The target is a Co-chaperone DjlA N-terminal domain-containing protein from Chitinophagaceae.

Target sequence: MYTGLLKAPEEGICHLFYYCCMKDGKFEESELDNISDKLVSIGLQKKLNFKDEMRKFKSYQNTITDEDIYLKYLISIINSNNNLALFSWCIELCAADGNISDDEDRLLDRIGNLLNIGDTEQDLIRRLMIQRGKVLQEKAF

Starting binder sequence: MSSSSSSEENAKLAKLLAEIIEKGGGDDEKELEEVEKELEKIEKEGKPSPELASILSEAAASLLEDPNFKNPEIRFRLLTKIDKALQ

Co-folded model of the target and the binder:
Amino acid sequence: MYTGLLKAPEEGICHLFYYCCMKDGKFEESELDNISDKLVSIGLQKKLNFKDEMRKFKSYQNTITDEDIYLKYLISIINSNNNLALFSWCIELCAADGNISDDEDRLLDRIGNLLNIGDTEQDLIRRLMIQRGKVLQEKAF
Amino acid sequence: MSSSSSSEENAKLAKLLAEIIEKGGGDDEKELEEVEKELEKIEKEGKPSPELASILSEAAASLLEDPNFKNPEIRFRLLTKIDKALQ
């Protein structure tokens, strides 16, 4: 049960990122690399063992029966003082290849609503983070 | 358009954006007005250069990620103008 495994804010962030990038219960290697790079960039690598966190996630992912209850739990242990940053990171990871699938789009709407971000602000953040992905690809010389 | 003039304008804009972000919303109305004028100019000129697009994109990320940005109305205004300038 994830409530017994996940207690710290950094665990909540890590597993939220795993959940955002999971497709049909599976991960692409590039998605795992993107998640690791983001966690390093925000300074959480010293608090996390990535192999242990993935083992935890795999141990409970099939027991998630209510997505809203699961997401509310993660958000509560994260206890973010900057919900816009957290939302933007989720979008960045989903949009890493320049696209957001319909399933990812619906998940991001749920996360944005649970983070109390208004619809207009969510739309703005989506456009900006998708454009940021395109800009970074153009700068990869 | 001269490359030296564009580079100086890019550097000026990057500095102004960094200063507003560092101050948590820009208490200086003149500084905010100057940044907004520059963003509107970029929007009117169309498709920014790769250097300018990078400056704007980094500023947007910084605005979103700064937990100390105190004025959400000013953040929203700047993000909106950055979005339009990147179009």
């Amino acid at each position: 049960m994830y409530t017994g495994l996940l207690k710290a804010p950094e665990e909540g962030i890590c597993h939220l990122f795993y959940y955002c990038c999971m497709k049909d219960g599976k991960f692409e290697e590039s998605e795992l690399d993107n998640i690791s790079d983001k966690l390093v960039s925000i300074g959480l690598q010293k608090k996390l063992n990535f192999k242990d966190e993935m083992r935890k996630f795999k141990s409970y992912q099939n027991t998630i029966t209510d997505e809203d209850i699961y997401l509310k739990y993660l958000i509560s242990i994260i206890n973010s003082n900057n919900n816009l940053a957290l939302f933007s990171w989720c979008i960045e990871l989903c949009a890493a290849d320049g696209n957001i699938s319909d399933d990812e789009d619906r998940l991001l709407d749920r996360i944005g609503n649970l983070l109390n971000i208004g619809d207009t602000e969510q739309d703005l953040i989506r456009r900006l983070m998708i454009q940021r992905g395109k800009v970074l690809q153009e700068k990869a010389f | 358009m001269s490359s030296s003039s564009s580079s100086e304008e890019n550097a000026k804009l990057a500095k102004l954006l960094a200063e507003i972000i560092e101050k948590g919303g820009g208490d200086d109305e003149k500084e905010l007005e100057e940044v907004e004028k520059e963003l509107e100019k970029i929007e009117k000129e169309g498709k920014p250069s790769p250097e300018l697009a990078s400056i704007l994109s980094e500023a947007a990320a910084s605005l979103l990620e700064d937990p100390n940005f105190k004025n959400p109305e000013i953040r929203f205004r700047l993000l909106t103008k950055i979005d339009k300038a990147l179009q």

The structures and effects described here come from computational prediction, not measurement, and real binding may differ.

## S57W

The starting design is the first parent sequence. S57W replaces a serine in binder helix 3 that rests against target R132 and V135. Predicted binding is greatly diminished, and the parent stays. The mutant cannot be placed reliably on the target, perhaps because tryptophan is too large for this spot.

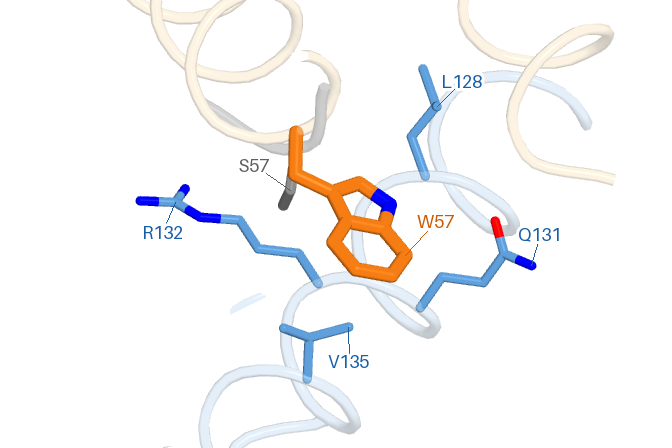
S57W beside target L128, Q131, R132 and V135, with the old side chain gray, the new one orange and target residues blue. Each close-up shows one of several predicted models, with close polar atoms joined by dashes; only those that persist from model to model count as bonds in the text.

## L64H

Binder L64, also in helix 3, lies against target L84 and I125, and its backbone hydrogen-bonds to target N82 and A85. L64H gives a large predicted affinity loss and is dropped. No dependable binding geometry emerges, but a polar ring is plausibly a poor substitute for leucine on this hydrophobic patch.

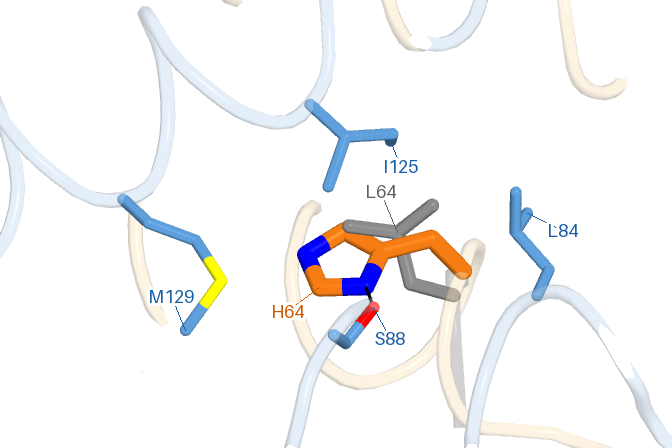
L64H with target L84, S88, I125 and M129.

## S57D

S57D puts a negative charge on the binder position facing target R132 and V135. It seems to diminish predicted affinity sharply and is not kept. D57 retains both contacts and forms a salt bridge with R132, but binder E58 and A61 lose their hold on that arginine. The aspartate may simply compete with an existing partner while crowding acidic groups together.

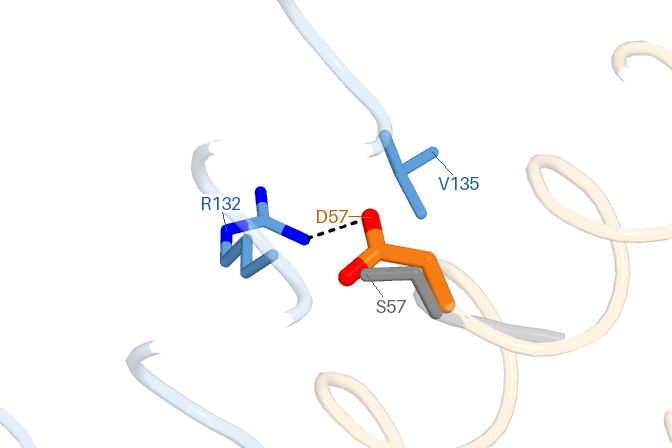
S57D with target R132 and V135.

## A53E

Binder A53, in helix 3, only grazes target V135. With A53E, predicted binding is essentially preserved, and the parent is unchanged. E53 sits near the like-charged target E138, while binder D66 gains a backbone hydrogen bond to target N82. Position 53 is probably peripheral enough for the repulsion to matter little.

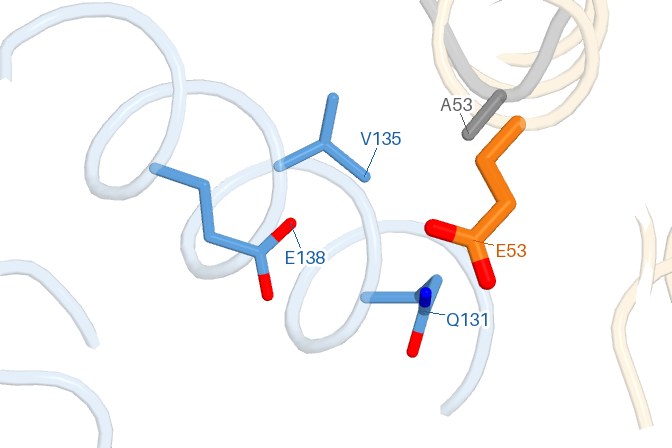
A53E with target Q131, V135 and E138.

## D83Y

Binder D83, in helix 4, contacts target L124, R127 and L128 and forms a salt bridge with R127. D83Y brings a steep loss in predicted affinity and is discarded. Tyrosine touches the same residues but cannot pair with the arginine's charge, which suggests that the salt bridge matters more than added bulk.

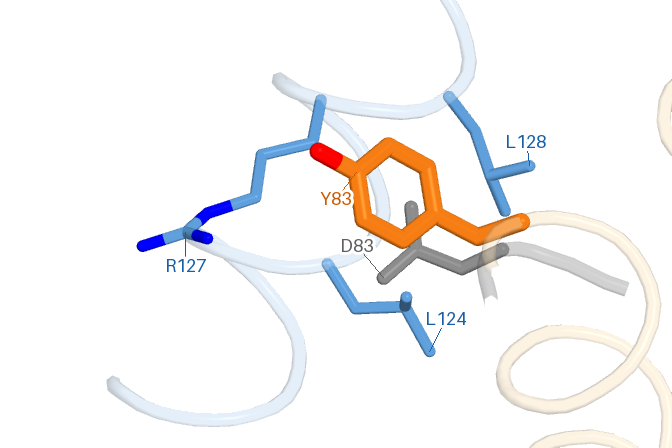
D83Y with target L124, R127 and L128.

## E65Q

Binder E65, in helix 3, leans on target A85 and W89, hydrogen-bonds to W89, and makes a backbone hydrogen bond with target N82. E65Q is predicted to enhance affinity, and this mutant becomes the parent sequence.

Q65 stays against W89 and now hydrogen-bonds to target S88 and E92. The neutral amide can donate a hydrogen bond to E92, which glutamate would tend to repel, and this likely explains the gain. It comes even though binder L64 loses its backbone bond to N82 and binder D83 sits less closely against target R127.

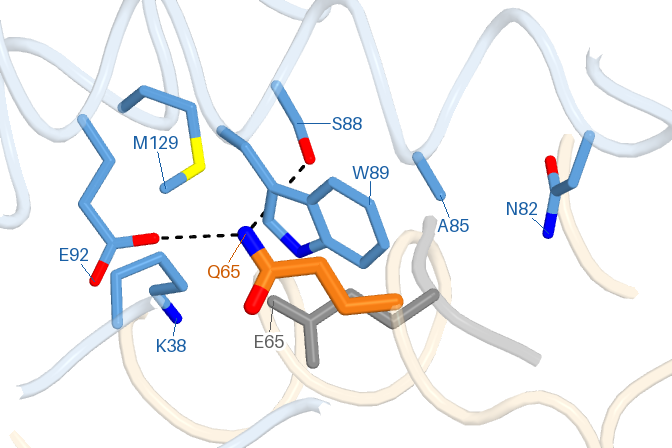
E65Q with target K38, N82, A85, S88, W89, E92 and M129.

## A53I+L64A

In the parent, binder A53 brushes target V135 and binder L64 now sits against target S88 and I125. Predicted binding is diminished with A53I+L64A, so neither edit is kept.

I53 only skims target Q131 and V135, and A64 hardly reaches target L84, A85, S88 and I125. Binder Q65 trades its hydrogen bond to S88 for close contact with S88 and target M129, and binder P67 gains a backbone bond to target N82. The space left by leucine is the likelier cause, though the edits are not tested apart.

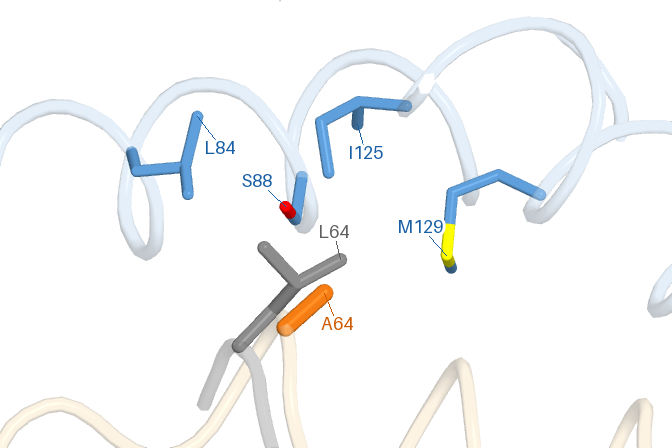
L64A with target L84, S88, I125 and M129.

## S57Y+L79I

Binder S57 touches target R132, and binder L79, in helix 4, covers target L124 and L128. S57Y+L79I gives a predicted affinity loss, and the parent stands. Y57 spreads across target L128, Q131, R132 and V135, while I79 keeps only L124. An oversized ring at 57, the lost contact at 79, or both could be responsible.

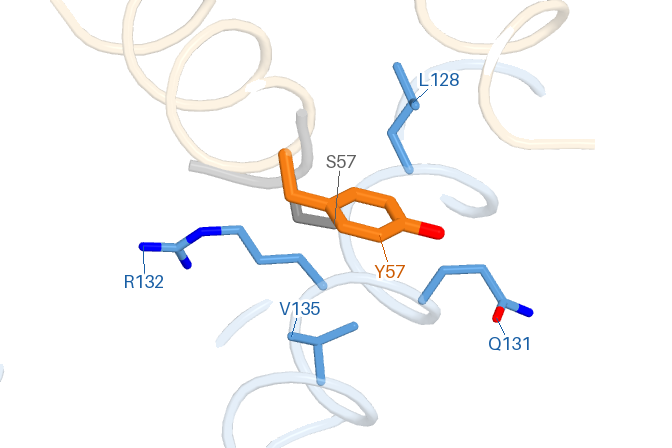
S57Y with target L128, Q131, R132 and V135.

## L64F+I82P

Binder L64 meets target S88 and I125, while binder I82, in helix 4, is only faintly in contact with target L128. L64F+I82P is expected to diminish affinity severely and is dropped. The prediction settles on no trustworthy complex. Proline may disrupt helix 4 and phenylalanine may not fit the leucine's site, but their effects cannot be separated.

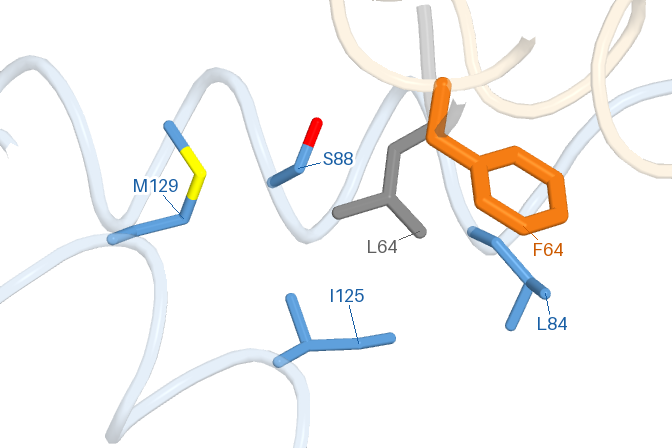
L64F, laid onto the parent's pose, with target L84, S88, I125 and M129.

## F76M+Q87Y

Binder F76, in helix 4, rests on target E121 and L124, and the binder's terminal Q87 grazes target R127. F76M+Q87Y shows diminished predicted binding and is not carried forward. M76 holds E121 but loses L124. Y87 lies along R127 and hydrogen-bonds to its backbone. That new bond at a flexible chain end may not repay the lost aromatic contact, although neither edit is isolated.

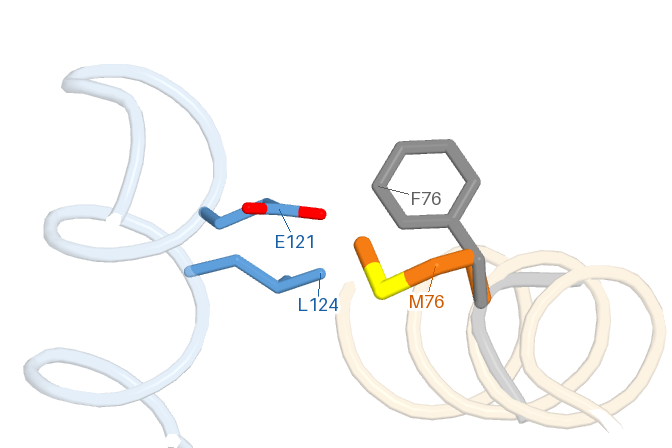
F76M with target E121 and L124.

## A61M

Binder A61, in helix 3, sits against target R132. A61M gives a large drop in predicted affinity, and the parent is retained. M61 reaches target M129 as well as R132, but binder A60 loses target L128, and binder S57 shifts from R132 to target V135. The longer side chain probably wedges helix 3 out of its close fit.

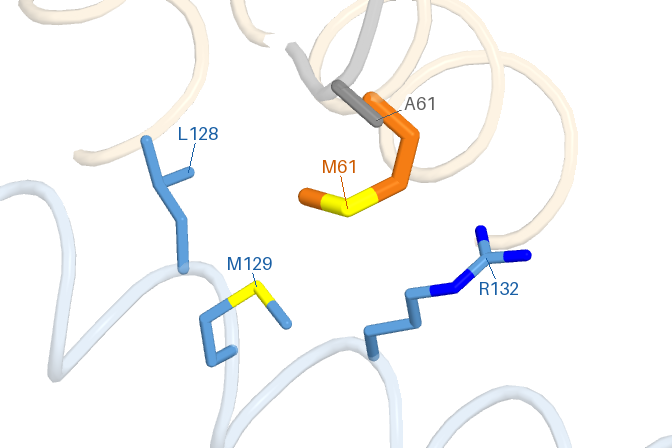
A61M with target L128, M129 and R132.

## R75S

Binder R75, in helix 4, lies across target L84. R75S seems to diminish predicted affinity and is set aside. Serine makes no lasting contact with the target, although binder F76 now touches L84. The long aliphatic stem of arginine likely covers this leucine in a way that serine cannot.

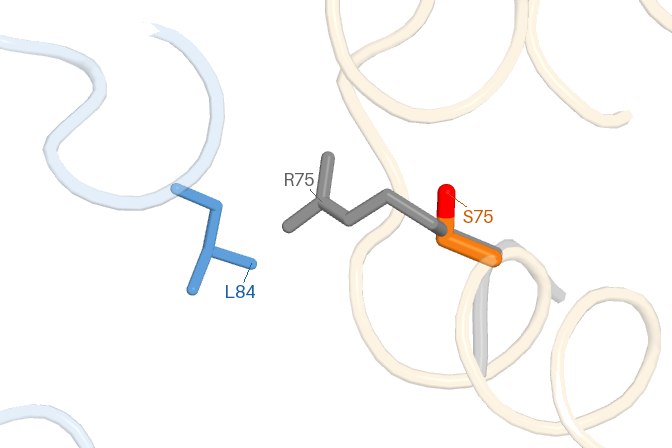
R75S with target L84.

## A53S

A53S alters the binder alanine that lightly touches target V135. Predicted binding is preserved, and the parent stays. Serine makes the same faint contact, as expected for a small change at the rim of the interface.

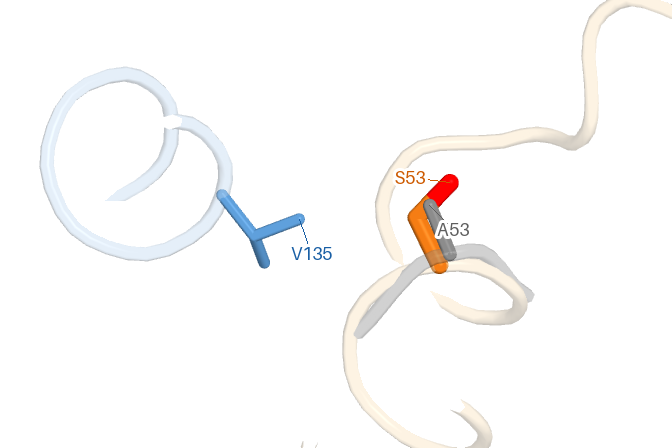
A53S with target V135.

## L64Y

L64Y replaces the binder leucine lying against target S88 and I125. The result is a major predicted affinity loss, and the edit is dropped. Y64 keeps those contacts, adds target L84 and hydrogen-bonds to target E121, but binder F76 loses its contact with E121. Together with the histidine, alanine and phenylalanine mutants, this suggests a site suited to leucine's size and shape.

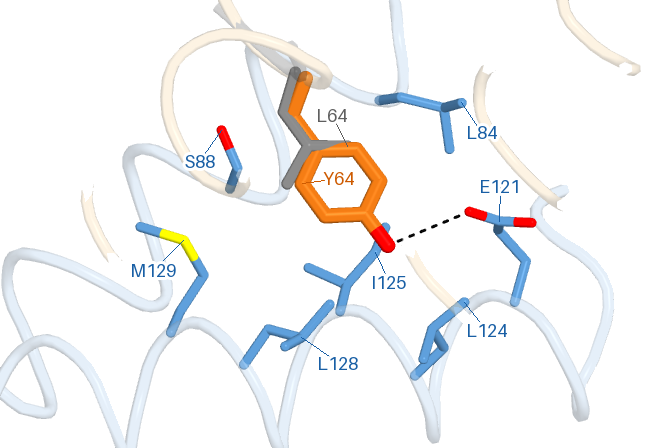
L64Y with target L84, S88, E121, L124, I125, L128 and M129.

## A61L

A61L enlarges the binder alanine that meets target R132. It is predicted to diminish affinity, though less than A61M, and is not kept. L61 touches target M129 and R132, and binder Q65 gains a hydrogen bond to target W89. These added contacts do not explain the loss, but both edits at 61 point to a gap too narrow for a large side chain.

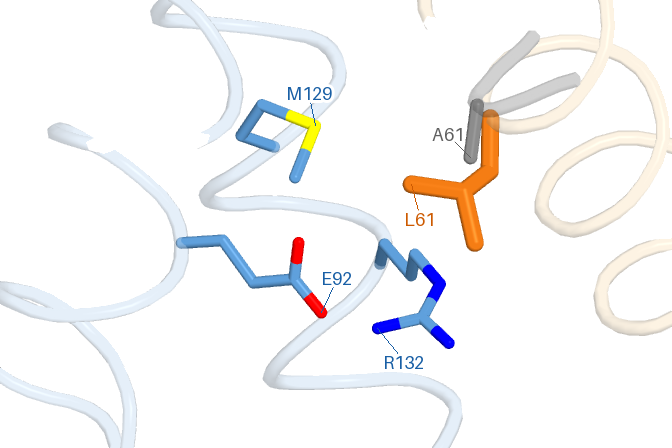
A61L with target E92, M129 and R132.

## P50L+S57T

Binder P50, at the start of helix 3, has no stable contact with the target, and binder S57 touches target R132. With P50L+S57T, predicted binding is enhanced, and both edits enter the parent sequence.

L50 lies against target V135, E138 and K139, T57 contacts target Q131 as well as R132, and binder S54 now meets K139. Leucine probably extends the interface over the valine and the aliphatic parts of its charged neighbors, while threonine adds contact with little bulk. How much each contributes is unknown.

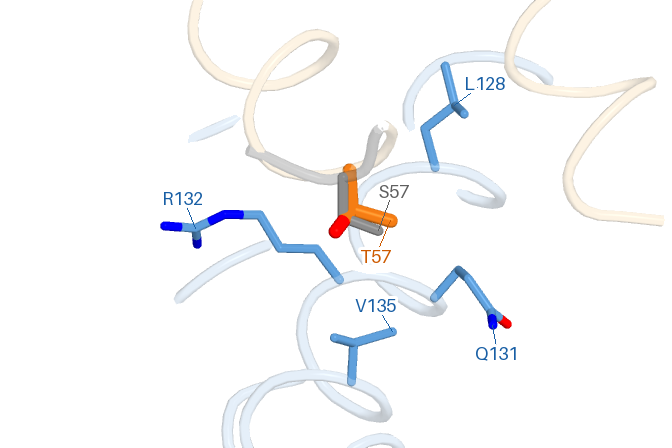
S57T with target L128, Q131, R132 and V135.

## T57L

Binder T57 rests against target Q131 and R132. T57L gives predicted affinity parity, so threonine stays. L57 additionally reaches target L128 and V135, while binder A61 loses a contact with target M129, and these changes may offset each other. Position 57 thus appears to accept a medium aliphatic side chain more readily than an aromatic or acidic one.

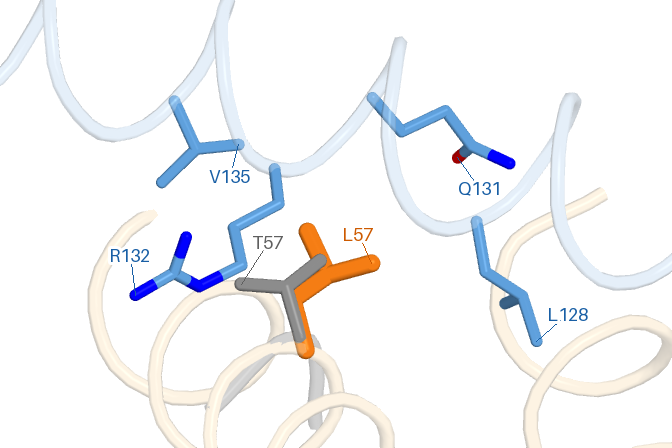
T57L with target L128, Q131, R132 and V135.

## A53T+E58D

Binder A53 skims target V135, and binder E58, in helix 3, forms a salt bridge with target R132. A53T+E58D seems to leave predicted affinity intact, and the parent is unchanged. T53 sits more firmly against V135 and D58 keeps the salt bridge, while binder S54 loses its contact with target K139. The shorter acid appears sufficient, at least in this pairing.

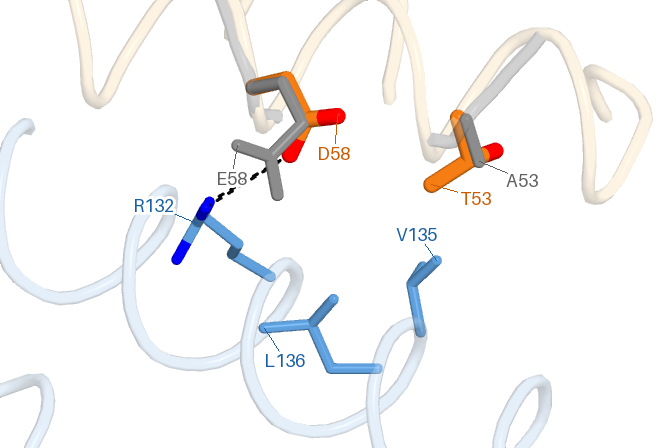
A53T+E58D with target R132, V135 and L136.

## Final design and what the target favors

The best design carries P50L+S57T+E65Q. Its interface is confidently modelled, and it is predicted to bind far better than the starting design.

Final binder sequence: MSSSSSSEENAKLAKLLAEIIEKGGGDDEKELEEVEKELEKIEKEGKPSLELASILTEAAASLLQDPNFKNPEIRFRLLTKIDKALQ

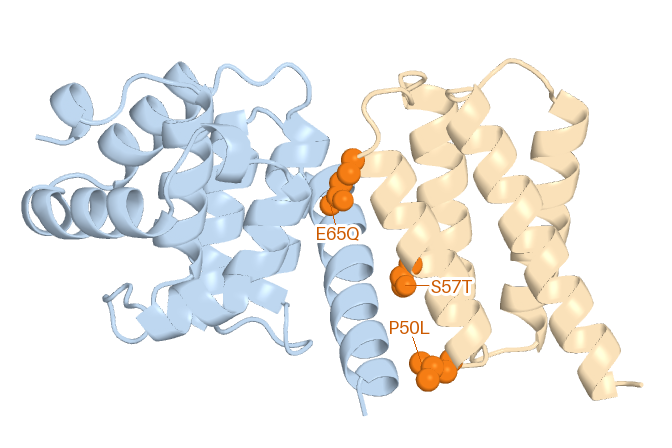
The final complex, with the target pale blue, the binder pale orange and side chains that differ from the start shown as orange spheres.

The predictions favor a binder that lays helices 3 and 4 closely against the target's helices. In binder helix 3, they favor leucine at 64 against target S88 and I125, and alanine at 61 against target M129 and R132. Binder position 65 does better with a neutral amide, which bonds to target S88 and E92 beside W89. An acid at binder 58 pairs with R132, and threonine or leucine suits binder 57. Leucine at binder 50, tested only with S57T, extends the interface toward target V135 and K139, where binder S54 also hydrogen-bonds to the lysine. Binder position 53 tolerates small or polar replacements.

In binder helix 4, the predictions favor an acid at 83 for target R127 and a long side chain at 75 over target L84. Binder F76 and L79 cover target L124, and L79 also covers L128, though both were edited only alongside other positions.

The predictions disfavor aromatic or acidic residues at binder 57, bulk at 61, rings or a much smaller side chain at 64, and probably proline within helix 4. Extra contacts alone do not raise predicted affinity here, especially when they displace those of neighboring residues.